Biochemist: The target is MliC, a membrane-bound inhibitor of c-type lysozyme from Pseudochrobactrum asaccharolyticum: MKIIAGTALTTLAVLFSGATAFAAPTYLSCEFSGSQVFNFALDESKGTFGVYVPASGSERSAEGTFADGKASLNEGSVAWEIDLAKNTIIRDKRMVGEKDNGTCKSITAAESGFEE

The starting nanobody, numbered sequentially like the target, is: QVQLQESGGGLVQAGGSLRLSCAASGNISSFYKTGWYRQAPGKERELVASISRSGGTNYADSVKGRFTISRDNAKNTVYLQMNSLKPEDTAVYYCAAAERYYYPSTGYWEATYKYWGQGTQVTVSS

A model of the two together, with the target as the first chain:
């Protein structure tokens, strides 16, 4: 939002501060050992956590949890936790009781594989 | 009910070009995504390229800059233009179309490639 500070006219900011923030979704590409890649679409304003697998074209989305600089989603068989400050990810392979770590980088919506 | 039929495969020398076509029996613009997959002998089937209902495209890293997916809604056809072909591009190429499923009880959705063609062989000789 741009407020024209020099405007003498009263700007009625109907805006409750954060409610009208036009934050774009964050798109990440995360790589695990063995060159396994997953792309994510994280939209805190809508509370959605999308997963795209470039190798197979698998694509899905669900309500995620966004707290303390982290985004997470539990899909049952697998759970994800992304640390947005560190650009790291934990994958919890719940069916086999194993966890592994990956590293993430920002990508554009066009690079992500998600339909806009 | 929906049928997809590939054509345009064949034998081509490395560095050459080939265009694959995928004709659909249904309205191809109504699918969530349409894409090309390939499977080389002894390997898993992999996504090569996809085009969404809105026209957005996505490519495997191994083909970026060489392959182009496009759609002609009037002809109900999706194309894969393959340039600068390499022997490692040798595979059976499949056309596939995806639908989106929505699960109201949880708000979860996913896209699934439900319809598949029979495949067309592409062989790139060195």
């Amino acid at each position: 939002m741009k407020i024209i500070a020099g405007t003498a006219l009263t700007t009625l900011a109907v805006l409750f501060s954060g409610a009208t923030a036009f934050a774009a979704p964050t798109y990440l590409s995360c790589e695990f050992s063995g060159s396994q890649v997953f792309n994510f679409a994280l939209d805190e304003s809508k509370g959605t956590f999308g997963v795209y697998v470039p190798a197979s074209g698998s694509e899905r989305s669900a309500e995620g949890t966004f707290a303390d600089g982290k985004a997470s989603l539990n899909e049952g068989s697998v759970a994800w936790e992304i640390d947005l400050a560190k650009n790291t990810i934990i994958r919890d392979k719940r069916m086999v009781g194993e966890k592994d770590n990956g590293t993430c980088k920002s990508i554009t919506a066009a690079e992500s594989g998600f339909e806009e | 009910q929906v049928q997809l039929q590939e054509s345009g495969g064949g034998l081509v020398q490395a560095g050459g070009s080939l265009r694959l076509s995928c004709a659909a029996s249904g309205n191809i613009s109504s699918f969530y995504k349409t894409g090309w997959y390939r499977q080389a002998p002894g390997k898993e089937r992999e996504l090569v390229a996809s085009i969404s209902r809105s026209g957005g495209t996505n490519y495997a890293d191994s083909v970026k800059g060489r392959f182009t997916i496009s759609r002609d809604n009037a002809k109900n056809t999706v194309y894969l233009q393959m340039n600068s072909l390499k022997p490692e591009d040798t595979a059976v190429y499949y056309c596939a179309a995806a639908e989106r499923y929505y699960y109201p009880s949880t708000g979860y959705w996913e896209a699934t490639y439900k319809y598949w063609g029979q495949g067309t062989q592409v062989t790139v000789s060195s």

How does it sit?

Structural biologist: All structures and binding effects here are computed, not measured. CDR3 runs along a target strand, with Trp109 and Ala111 pairing backbones with target Ser61 and Glu59. CDR1's Tyr32 and Lys33 also engage Glu59, while CDR2's Ser52 and Ser54 hydrogen-bond to target Glu115. This design is our first reference.

Biochemist: What do R53K in CDR2 and A111Y in CDR3 do?

Structural biologist: Predicted affinity falls sharply, and no reliable pose emerges. Arg53 only grazed target Glu115, whereas Ala111 paired with the strand, where a bulky tyrosine may not fit.

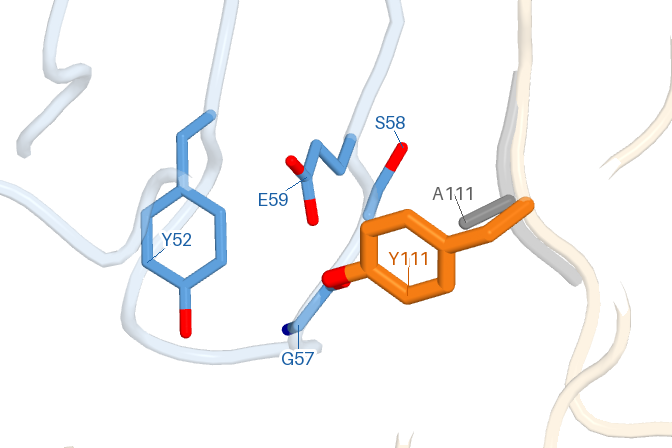
A111Y overlaid on the earlier pose near target Tyr52 and Glu59, with the old side chain gray, the new orange and target residues blue. Throughout, dashed lines are the polar contacts of just the one model drawn; some don't hold up in repeat predictions, and the text doesn't count them.

Biochemist: And Y32I with Y108N in CDR3?

Structural biologist: That ranks worse, with an uncertain pose. Isoleucine cannot reproduce Tyr32's hydrogen bond to target Glu59, and asparagine offers less surface than Tyr108 laid against target Arg60 and Ala62. Either could matter.

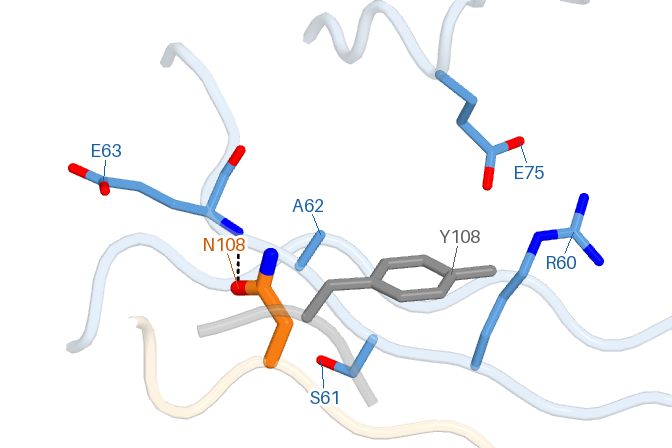
Y108N near target Arg60, Ala62 and Glu63.

Biochemist: Y32K and Y108H, at the same positions?

Structural biologist: The calculation strongly disfavors them and cannot place the nanobody reliably. Lysine complements the target's glutamates in charge, but perhaps misses the packing of Tyr32's ring.

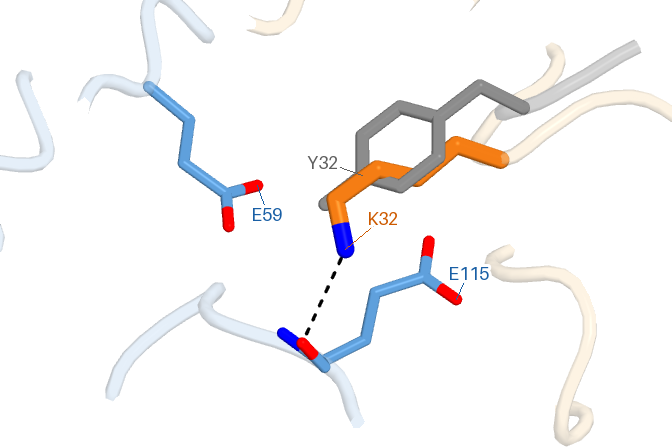
Y32K near target Glu59 and Glu115.

Biochemist: What about T57K in CDR2 with Y108D?

Structural biologist: This design is predicted to bind much worse. Thr57 only brushed target Ala110, and aspartate removes the ring at 108, but without a dependable pose the cause is unclear.

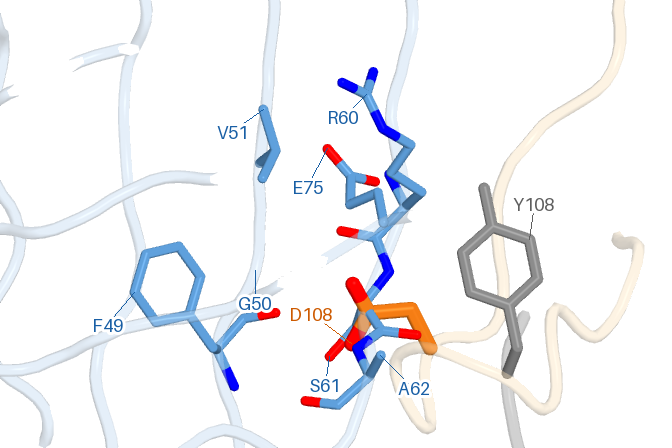
Y108D overlaid on the earlier pose near target Arg60, Ala62 and Glu75.

Biochemist: How about Y32H with R53K?

Structural biologist: Predicted affinity rises, making this the reference. Like tyrosine, His32 is a polar ring that hydrogen-bonds to target Glu59 and packs against Glu59 and Glu115. Lys53 remains peripheral. These similar contacts don't explain the gain, but tolerance of R53K suggests A111Y caused the earlier drop.

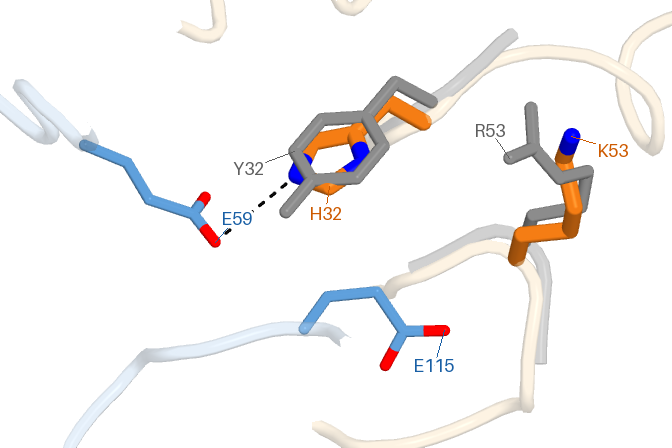
Y32H and R53K near target Glu59 and Glu115.

Biochemist: S54A in CDR2 and E110D in CDR3?

Structural biologist: They rank far worse, leaving the pose unresolved. Alanine lacks the hydroxyl Ser54 offered target Glu115, and aspartate may be too short to lie against target Arg60 as Glu110 did.

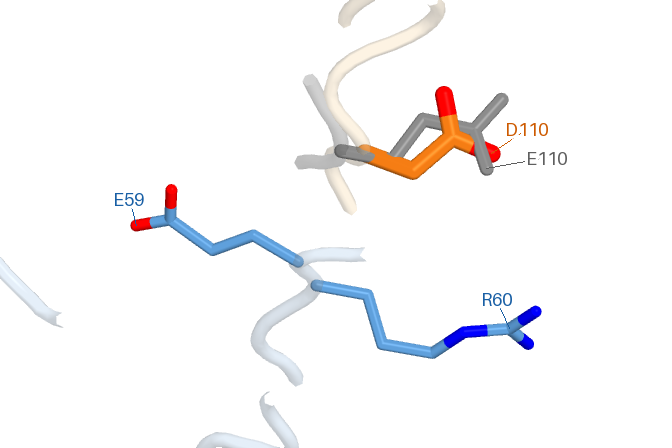
E110D near target Glu59 and Arg60.

Biochemist: And K33H in CDR1 with W109M in CDR3?

Structural biologist: Predicted affinity falls steeply, with no trustworthy pose. Lys33 formed a salt bridge with target Glu59 and a hydrogen bond to target Gly113's backbone; histidine is shorter and mostly neutral. Methionine lacks the broad ring Trp109 spread over target Glu59, Arg60 and Ser61.

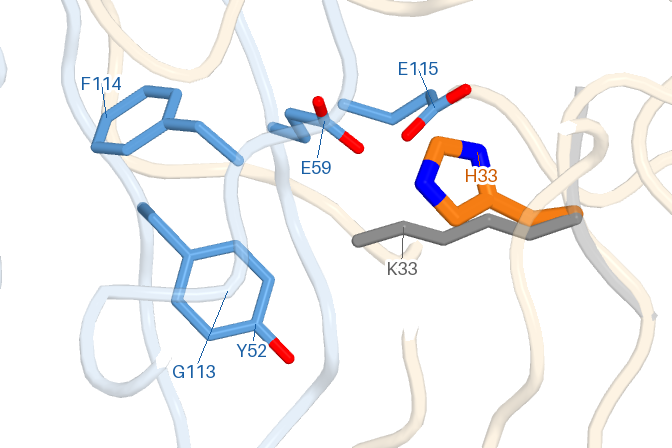
K33H overlaid on the earlier pose near target Glu59, Gly113 and Glu115.

Biochemist: What happens with Y101T and Y108R, both in CDR3?

Structural biologist: The pair is favored by the calculation and becomes the reference. Neither residue at 101 makes lasting contact. Arg108 keeps the packing on target Ala62 but loses Arg60, while the nanobody's Arg100 gains a hydrogen bond to target Glu115's backbone. The benefit may therefore be indirect.

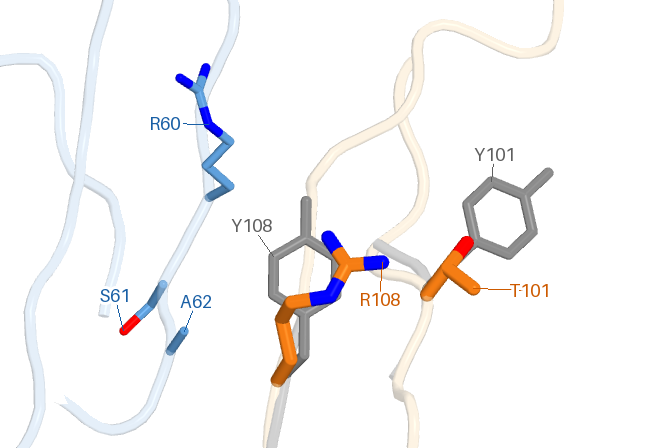
Y108R and Y101T, with target Arg60, Ser61 and Ala62.

Biochemist: P104G and G107Q, in the same loop?

Structural biologist: This design is predicted to bind better and is carried forward. Gly107 had no stable contact, whereas Gln107 hydrogen-bonds to target Lys46's backbone and packs against target Thr48. Position 104 stays off the interface, though replacing proline could help the loop adjust.

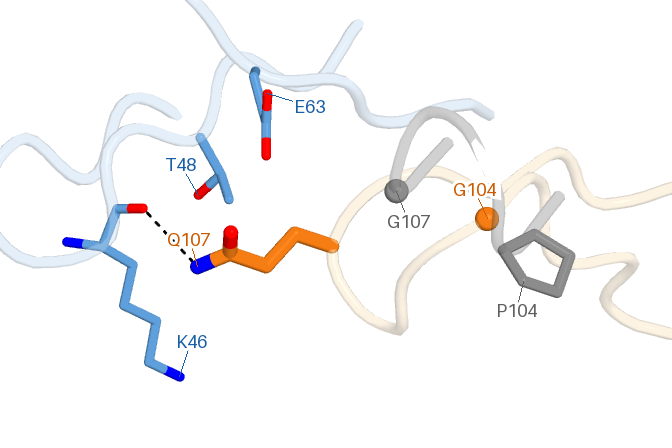
G107Q and P104G near target Lys46, Thr48 and Glu63, with the old binder overlaid on the new pose.

Biochemist: Then Q107K with R108D?

Structural biologist: Predicted affinity is essentially unchanged, so the reference stays. Lys107 keeps glutamine's contacts and adds hydrogen bonds to target Ser61 and Ala62 through its backbone. Asp108 hydrogen-bonds to target Glu63's backbone, where arginine had only glancing contact in the reference. However, Arg100 loses its bond to target Glu115, perhaps offsetting those gains.

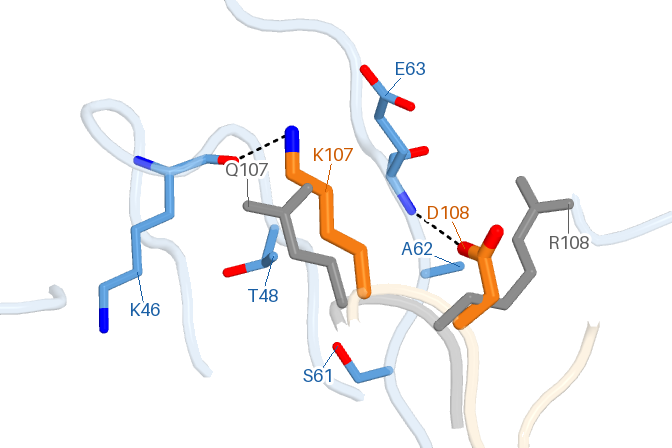
Q107K and R108D near target Lys46, Thr48, Ser61, Ala62 and Glu63.

Biochemist: What about R100H and Q107N?

Structural biologist: They rank much worse. His100 loses the bond to target Glu115, and Asn107 leaves target Lys46 and Thr48, merely skimming Ala62 and Glu63. Both replacements may be too short. The nanobody's Trp109 also loses its packing on target Arg60.

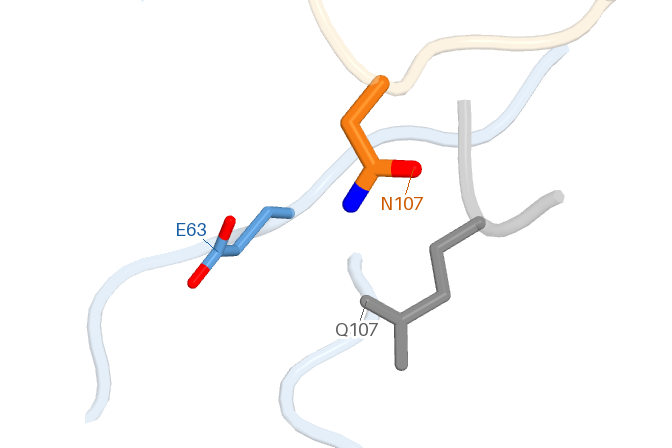
Q107N near target Glu63, with the old binder overlaid on the new pose.

Biochemist: K53L with A111H?

Structural biologist: Predicted affinity falls heavily, and the placement is unreliable. Lys53 had little contact to lose. A second ring at 111 again suggests crowding beside target Glu59, although neither ring was tested alone.

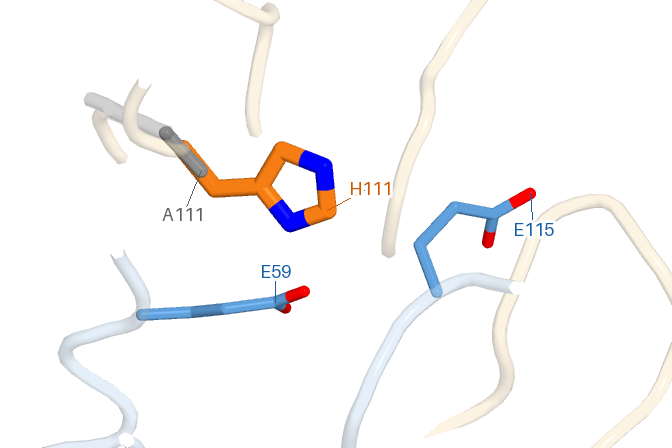
A111H near target Glu59 and Glu115.

Biochemist: And Q107L with W109F?

Structural biologist: The calculation strongly disfavors that combination. Leu107 still rests on target Thr48, but its nonpolar side chain cannot hydrogen-bond to target Lys46. Phe109 retains the backbone pairing and the packing on target Glu59 and Ser61, yet its smaller ring misses Arg60.

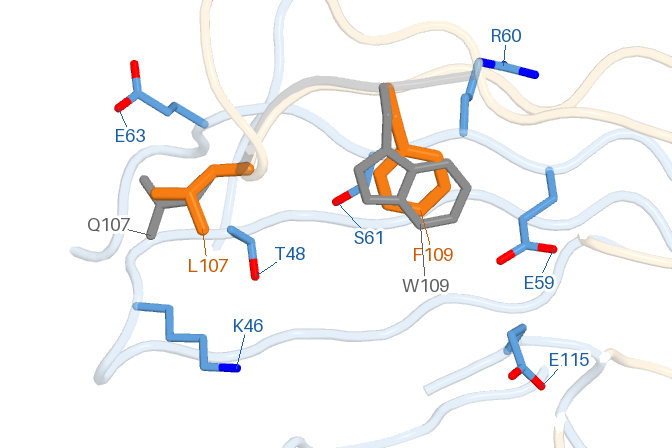
W109F and Q107L near target Lys46, Thr48, Glu59, Arg60 and Ser61.

Biochemist: How do H32K and S54R fare?

Structural biologist: They are predicted to bind far worse, with no settled pose. Lysine again removes the ring at 32, and arginine may be too large for Ser54's close hydrogen bonding with target Glu115. Positive charge alone seems insufficient at this acidic patch.

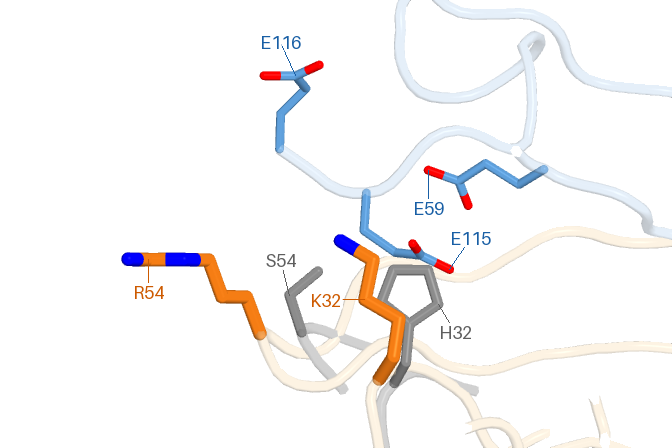
H32K and S54R near target Glu59, Glu115 and Glu116.

Biochemist: R100L with W109F?

Structural biologist: That ranks far below the reference. Leu100 loses the bond to target Glu115, Phe109 keeps only its backbone pairing, and Gln107 loses target Lys46 and Thr48. The nanobody's Lys53 gains a backbone hydrogen bond to Glu115, and its Arg108 forms a salt bridge with target Glu75 but nears the like-charged Arg60. The new bonds apparently cannot compensate.

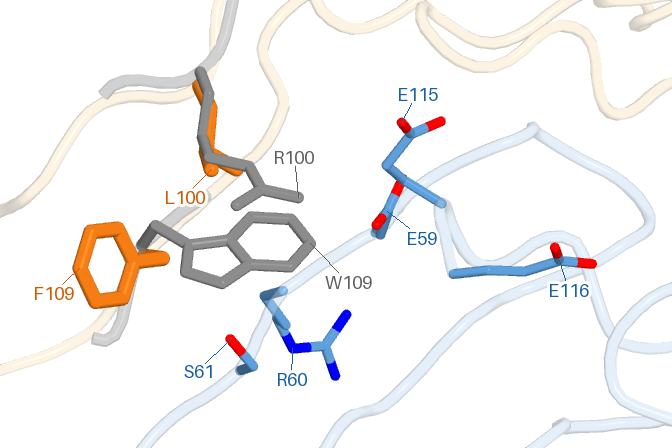
W109F and R100L near target Glu59, Arg60, Ser61 and Glu115.

Biochemist: Which design is best overall?

Structural biologist: The one carrying Y32H, R53K, Y101T, P104G, G107Q and Y108R. It ranks far better than the start and has a confidently predicted interface: QVQLQESGGGLVQAGGSLRLSCAASGNISSFHKTGWYRQAPGKERELVASISKSGGTNYADSVKGRFTISRDNAKNTVYLQMNSLKPEDTAVYYCAAAERTYYGSTQRWEATYKYWGQGTQVTVSS

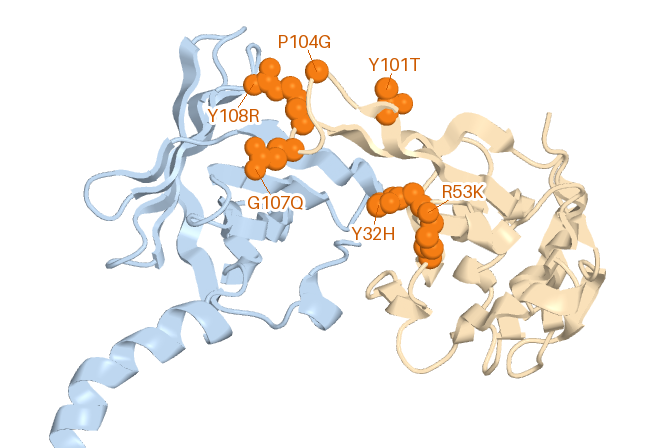
The final complex, with the target pale blue, the binder pale orange and substituted side chains as orange spheres.

Biochemist: So what does this target want from a binder?

Structural biologist: The predictions favor a polar ring at 32 and lysine at 33 around target Glu59, with small hydroxyls at 52 and 54 and arginine at 100 around target Glu115. Along the target strand, they favor tryptophan at 109, glutamate at 110 and a small residue at 111. A long polar side chain at 107, glutamine or lysine, reaches target Lys46 and Thr48. Framework Tyr37 and Leu47 hold the backbone of target Ser56 and Ala55, and CDR2's Asn58 bonds to target Tyr52, though none of these three was varied. Position 108 appears more permissive.

Because substitutions came in pairs, individual preferences remain inferences. The calculation disfavors designs that put rings at 111, shrink Trp109, replace the ring at 32 or Ser54's hydroxyl, or shorten the side chains at 33, 107 and 110.